Biochemist: The target is a PqqD family protein from Brevibacillus antibioticus: MNLKYKIMETVSSVDIDGQRYLMDSKTANYFSLDPISIYVWEMLKESNDFETIVIRVVAEYNAQKEDVIVDIQSFIHDLIENGLLKVVS

The starting nanobody, numbered sequentially along its chain: QVQLQESGGGLVQAGGSLRLSCAASGTTFKIYLMGWYRQAPGKEREFVAAILLPGGTLYADSVKGRFTISRDNAKNTVYLQMNSLKPEDTAVYYCAVSVYDSDTDDSYDYWGQGTQVTVSS

This is the structural model for those sequences.
């Protein structure tokens, strides 16, 4: 299952005091991102699928693929639960 | 190799319920994604629901609030509880899993053969 995602149109990112946040104009909520989450977010903006995101994070951070799978799944789930992202295939 | 055994499909009247099951068996692969797709005649296969390794659930908009995905990790079995069924839910439902093999550092997808769900009005 190589799921594809779409960022909701109400979502933007902003930098405040050197920290990256996602902002949802619909709910006025803010969500902070750590450096790996910023990297994953930029790939979601480029419409990359899950497997491509995993491969790139593994390469960029020299990380263990098993750990990356779990961490990206958790991040994606959090985005979906907060209405910032949806599954499109 | 992973083998998937689907069950629980059938004929049901609109407003009714069905529960699909999919048991995954095989080698010692780590299953990191389990879920369901469906395909109605003349349409493309579409995503229905998935459950992630950390336990989070994902749903297509068309089934959200009516379908519930769950997993028994000890049995490597995923379930789809389908409530408030509509004629447009009529399709062949496919179980799918994604596995990670640490020996090859590769991911693989496996698909069930499908189970027919028919919702009559």
């Amino acid at each position: 299952m190589n799921l594809k995602y779409k960022i909701m149109e109400t979502v933007s990112s902003v930098d405040i005091d050197g920290q990256r946040y996602l902002m949802d104009s619909k709910t006025a909520n803010y969500f902070s991102l750590d450096p790996i989450s910023i990297y994953v977010w930029e790939m979601l903006k480029e419409s990359n699928d899950f497997e491509t995101i995993v491969i790139r994070v593994v390469a960029e951070y020299n990380a263990q693929k098993e750990d990356v799978i779990v961490d990206i799944q958790s991040f994606i789930h959090d985005l979906i639960e907060n209405g910032l992202l949806k599954v499109v295939s | 190799q992973v083998q998937l055994q689907e069950s629980g499909g059938g004929l049901v009247q609109a407003g009714g319920s069905l529960r699909l099951s999919c048991a995954a068996s095989g080698t010692t692969f780590k299953i990191y994604l389990m879920g369901w797709y469906r395909q109605a005649p003349g349409k493309e296969r579409e995503f229905v629901a998935a459950i992630l390794l950390p336990g989070g659930t994902l749903y297509a908009d068309s089934v959200k609030g009516r379908f519930t995905i769950s997993r028994d990790n000890a049995k490597n079995t995923v379930y789809l509880q389908m409530n408030s069924l509509k004629p447009e839910d009529t399709a062949v439902y496919y179980c799918a899993v994604s596995v990670y093999d640490s020996d090859t550092d590769d991911s693989y997808d496996y698909w069930g053969q499908g189970t027919q769900v028919t919702v009559s009005s």

Structural biologist: All structures and binding effects here are model predictions, so experiments might show something different.

Biochemist: Following K30N+Y32R+Y100F, how does the binder compare with the starting design?

Structural biologist: It is predicted to bind far worse, and is dropped. Originally, K30 in CDR1 forms a salt bridge with target E66, Y32 rests against target F50 and I69, and Y100 in CDR3 covers target K65, E66 and I69. Losing a charge pair and an aromatic contact could be costly, but with no reliable pose for the variant, no single edit can be blamed.

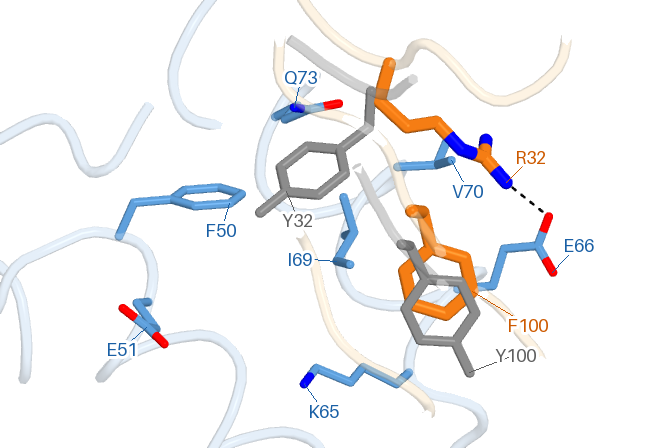
Binder edits Y100F and Y32R near target F50, K65, E66 and I69, with old side chains gray, new ones orange and target residues blue. Throughout, dashed lines are the polar contacts of just the one model drawn; the discussion ignores those that don't recur across predictions.

Biochemist: With G56Y+S107N+D109E, does the binder become less sticky toward the target?

Structural biologist: Yes, it is predicted to be less sticky, so the starting design stays. In CDR2, where glycine only grazed target H77, Y56 lies against it and hydrogen-bonds to target S74. In CDR3, N107 remains peripheral, while E109 touches target M1 but loses the aspartate's hydrogen bond to its backbone. Binder P54 also leaves target Q73. The losses may outweigh the gains.

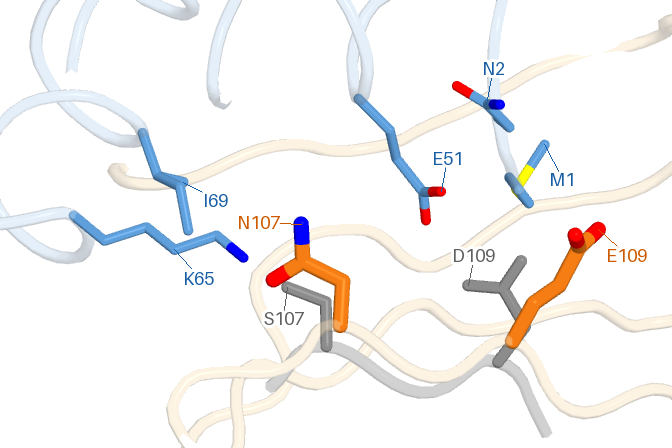
Binder edits D109E and S107N beside target M1, E51, K65 and I69.

Biochemist: What does G56S do to complex formation?

Structural biologist: Complex formation is predicted to be favoured, making this the working design. Unlike glycine, serine reaches target H77 and E81 with hydrogen bonds. Binder P54 also settles against H77, and binder D106 gains a salt bridge with target K65. A small hydroxyl seems to suit this polar stretch of helix.

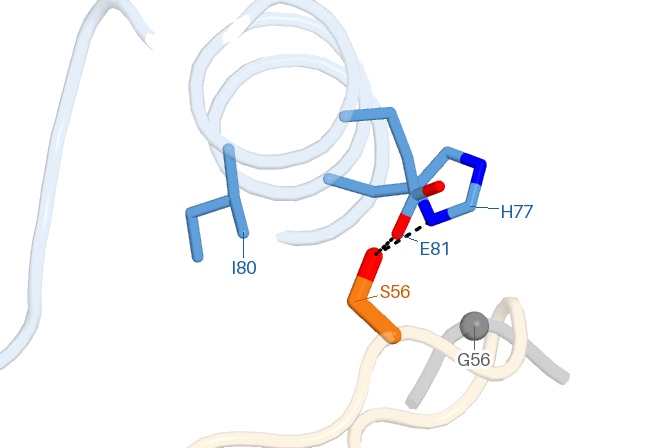
Binder edit G56S with target H77, I80 and E81.

Biochemist: How does L33I+L53I+Y100L compare with the working design?

Structural biologist: Predicted binding is far worse, so we set it aside. I33 and L100 keep their predecessors' partners, but in CDR2, I53 loses the backbone hydrogen bond to target Q73. Binder L52 and P54 both leave target H77, and P54 leaves Q73 too. Despite new contacts with target M1 and K65, a loosened CDR2 is a plausible cause.

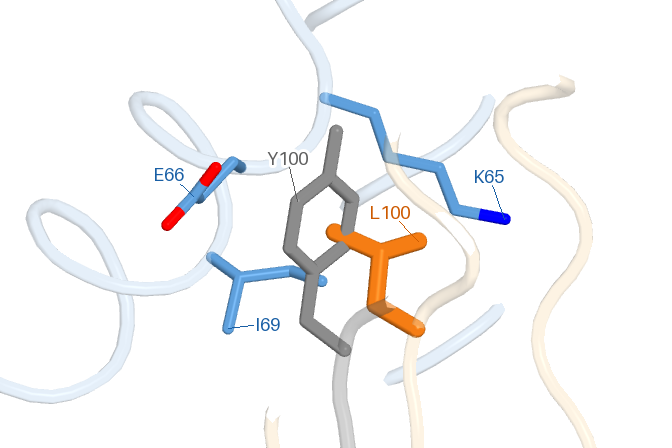
Binder edit Y100L against target K65, E66 and I69.

Biochemist: Is the L52I+S98K+S107K variant less sticky?

Structural biologist: Yes, far less in the prediction, and it is not kept. Binder L52 lies against target H77, S98 hydrogen-bonds to the backbone of target M1, and S107 skims target K65 and I69. The lysines might crowd M1 or repel K65, but the variant has no dependable pose to check that against.

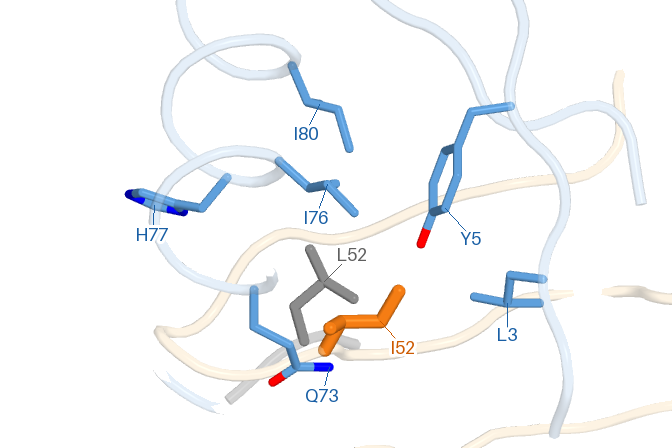
Binder edit L52I, overlaid on the earlier design's pose, near target Q73, I76, H77 and I80.

Biochemist: What is the effect of L33I alone on complex formation?

Structural biologist: It is predicted to be disfavoured, so the working design stands. In CDR1, leucine touches target M1 and L3, whereas isoleucine reaches only M1. Binder L52 also loses target H77. Branching nearer the backbone seems to fit less well in this setting.

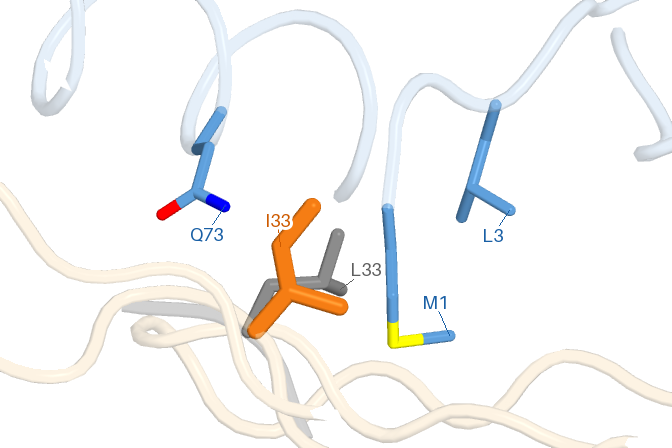
Binder edit L33I beside target M1, L3 and Q73.

Biochemist: Following L33I+Y100L+D109A, how does binding compare?

Structural biologist: It is predicted to be better, and all three edits enter the working design. Here I33 holds both target M1 and L3. L100 keeps target K65 and E66 but releases I69, and A109 gives up the hydrogen bond to M1. Binder Y32 gains a hydrogen bond to target E51 and K30 presses against E66, though CDR2 loses several contacts with target H77.

Biochemist: Why might that trade pay?

Structural biologist: In the starting design, binder D109 sits near target E51, so removing its negative charge may relieve repulsion. That is an inference, since D109A is not isolated. Still, an edit that hurts alone, L33I, can belong to a better combination.

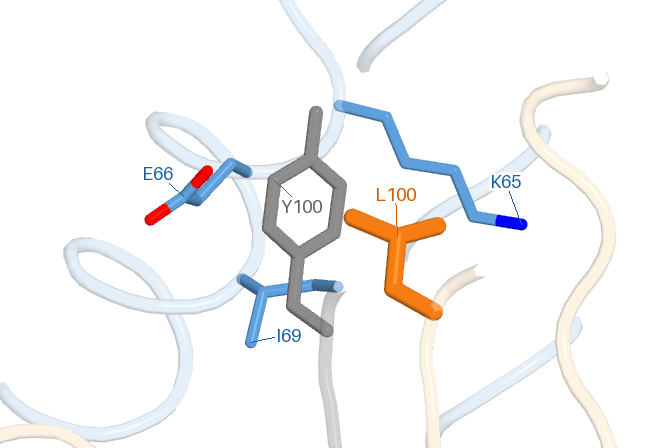
Binder edit Y100L with target K65, E66 and I69.

Biochemist: Does L53I make the binder less sticky?

Structural biologist: Yes, it is predicted to be far less sticky, and leucine stays. Isoleucine keeps the backbone hydrogen bond to target Q73 but loses leucine's contact with target V70, while binder P54 slips off Q73. Shape apparently matters as much as hydrophobicity here, which may also explain the earlier loss with L33I+L53I+Y100L.

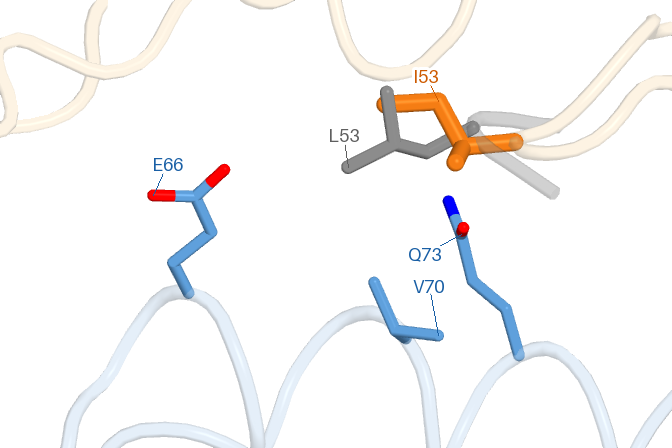
Binder edit L53I near target E66, V70 and Q73.

Biochemist: What do you expect of M34Y for complex formation?

Structural biologist: It is predicted to be strongly disfavoured, so we leave it out. Either side chain only brushes target M1. However, binder I33 loses target L3 and binder A50 loses M1, although P54 gains target V70. Position 34 usually points into a nanobody's core, so a bulky ring may displace its neighbours.

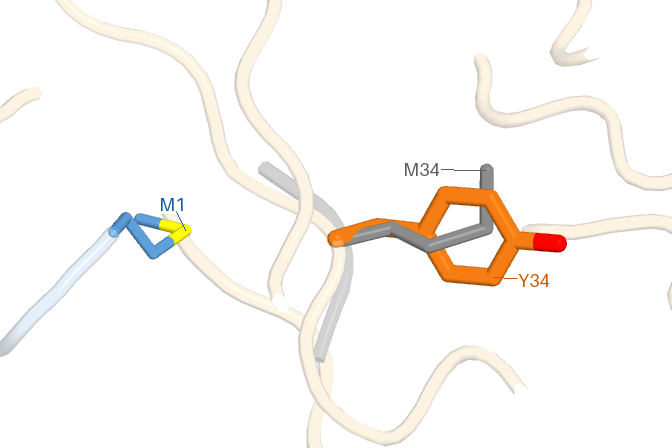
Binder edit M34Y near target M1.

Biochemist: How does M34N+S56G+V97L compare with the working design?

Structural biologist: It is predicted to bind better and becomes the working design. Binder positions 34 and 97 scarcely reach target M1 before or after. Returning to G56 gives up serine's contact with target H77, but neighbouring binder T57 gains a backbone hydrogen bond to that histidine. The loops may sit differently, though the contacts don't reveal which edit helps.

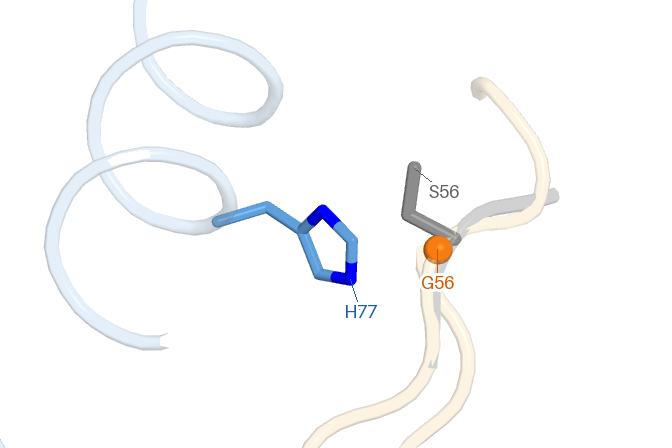
Binder edit S56G beside target H77.

Biochemist: With L100P, does the binder become less sticky?

Structural biologist: Yes, far less by prediction, so leucine remains. It rests on target K65 and E66, whereas the proline variant has no trustworthy pose. Proline shortens the side chain's reach and constrains the backbone, either of which could upset CDR3.

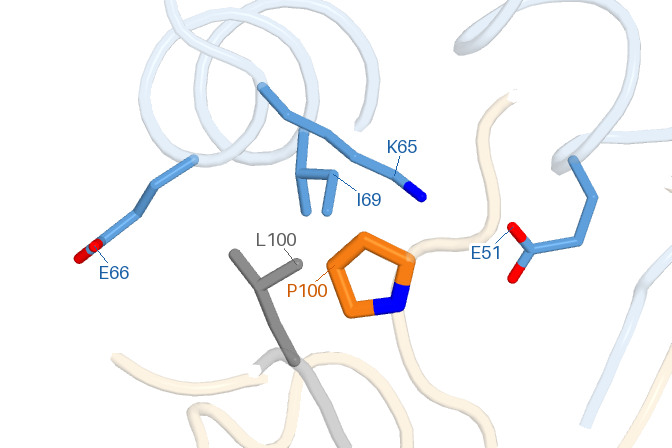
Binder edit L100P, superimposed on the earlier design's pose, near target K65, E66 and I69.

Biochemist: How does G35E+L53D+S98A affect complex formation?

Structural biologist: It is predicted to be heavily disfavoured, and none of these edits is kept. No convincing pose emerges, so I can only reason from the working design. Glutamate adds bulk and charge near target M1, aspartate replaces the leucine against hydrophobic target V70, and alanine removes the hydroxyl that bonds to M1's backbone. Any could contribute.

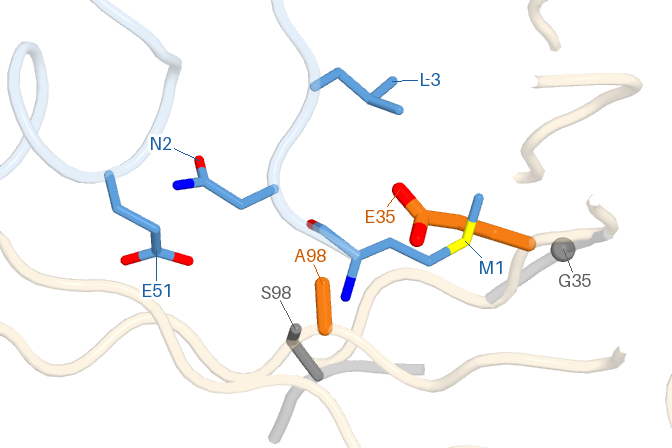
Binder edits S98A and G35E, laid onto the earlier design's pose, around target M1, N2 and L3.

Biochemist: Following T57S, how does the binder compare?

Structural biologist: It is predicted to bind comparably, and we keep threonine. Both residues hydrogen-bond to target H77 through their backbone, so the missing methyl group probably matters little.

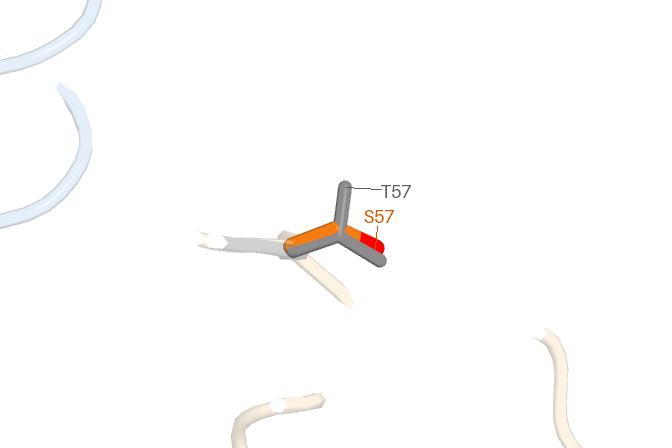
Binder edit T57S, with no target residue near enough to be drawn.

Biochemist: Is L53I+L97V+L100Y less sticky toward the target?

Structural biologist: Yes, it is predicted to be much less sticky, and the working design holds. The variant cannot be placed reliably. It replaces the leucines against target V70 and against K65 and E66, plus one at the fringe of M1. Positions 97 and 100 merely regain their starting residues, so L53I, already harmful alone, is the likeliest suspect.

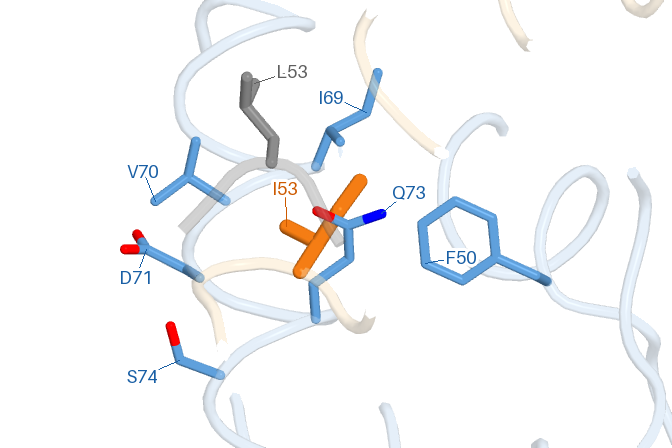
Binder edit L53I, overlaid on the earlier design's pose, near target I69, V70 and Q73.

Biochemist: What does L100E mean for complex formation?

Structural biologist: It is predicted to be strongly disfavoured, so it is discarded. Glutamate might seem a partner for target K65, but leucine also rests on target E66, and target E51 is nearby. Repulsion and lost nonpolar contact could explain the result, though there is no credible pose to confirm it.

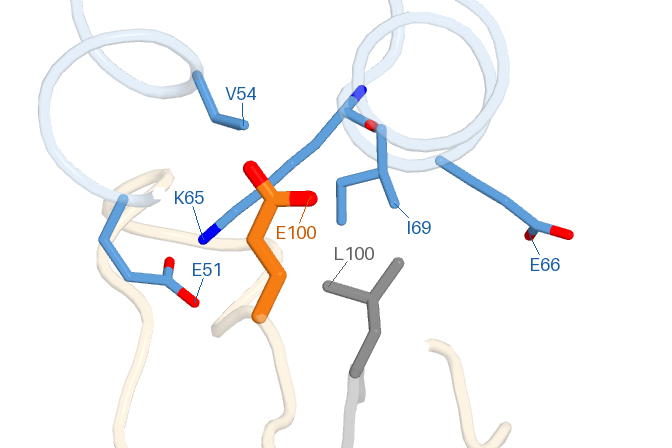
Binder edit L100E, placed on the earlier design's pose, among target E51, K65, E66 and I69.

Biochemist: How does Y32M+P54Q+S107W compare with the working design?

Structural biologist: It is predicted to bind far worse and is not adopted. M32 keeps target I69 and the backbone bond to Q73, but loses tyrosine's contact with F50 and hydrogen bond to E51. Q54 loses proline's contact with target Q73, and binder L53 leaves target V70. W107 trades a hydrogen bond to target K65 for contacts with F50, E51 and I69, which apparently cannot compensate.

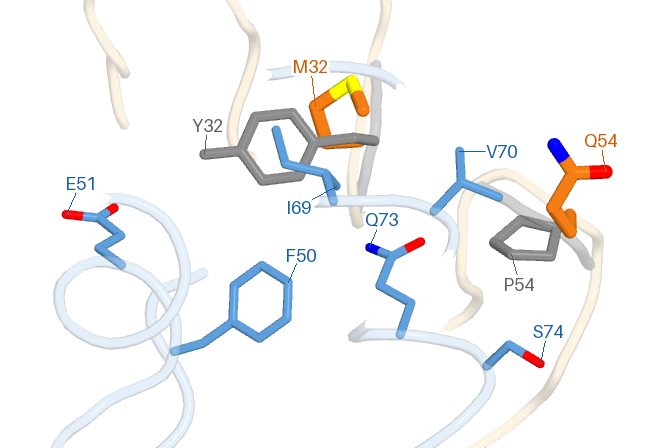
Binder edits Y32M and P54Q along target F50, E51, I69, V70 and Q73.

Biochemist: Does D105E make the binder less sticky?

Structural biologist: No, it is predicted to be about equally sticky, and aspartate stays. Both CDR3 acids lie against target K65 and bond to it through their backbone. Glutamate adds a hydrogen bond to K65's backbone, with no clear benefit.

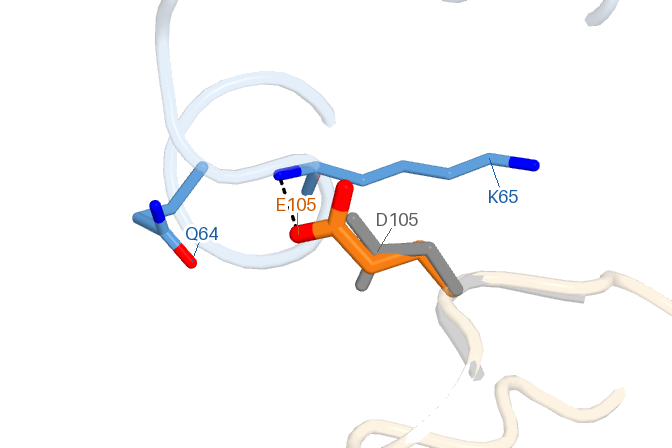
Binder edit D105E beside target Q64 and K65.

Biochemist: Which design is best overall?

Structural biologist: The one carrying L33I+M34N+V97L+Y100L+D109A, with position 56 back at glycine. It is predicted to bind far better than the start, and its interface is modelled with confidence.

Its sequence is: QVQLQESGGGLVQAGGSLRLSCAASGTTFKIYINGWYRQAPGKEREFVAAILLPGGTLYADSVKGRFTISRDNAKNTVYLQMNSLKPEDTAVYYCALSVLDSDTDDSYAYWGQGTQVTVSS

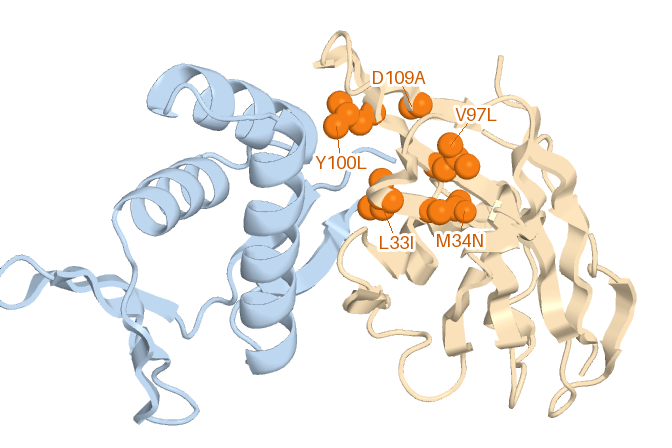
The whole final complex, with the target pale blue, the binder pale orange and side chains that differ from the start as orange spheres.

Biochemist: So what does this target want from a binder?

Structural biologist: The predictions favour a hydrophobic cradle for target M1, made from binder I33, Y37, F47, A50 and A96, with S98 bonding to its backbone. Binder F47 and L58 extend the nonpolar surface across target L3, I80 and V87, and binder D61 pairs with target K86.

Along the target helix from K65 to E81, they favour leucine at binder position 53 against V70, with L52 and P54 against Q73, and backbone hydrogen bonds to Q73 and H77. Binder Y32 offers a ring for target F50 and I69 and a hydroxyl for E51. Binder K30 supplies a positive charge for target E66, and position 100 suits an uncharged side chain such as leucine over K65 and E66.

The better designs have a small residue at binder position 56, and the best has alanine in place of the acid at 109. Conservative swaps at 57 and 105 change little. The clearest things to avoid are isoleucine at 53, tyrosine at 34, and proline or glutamate at 100.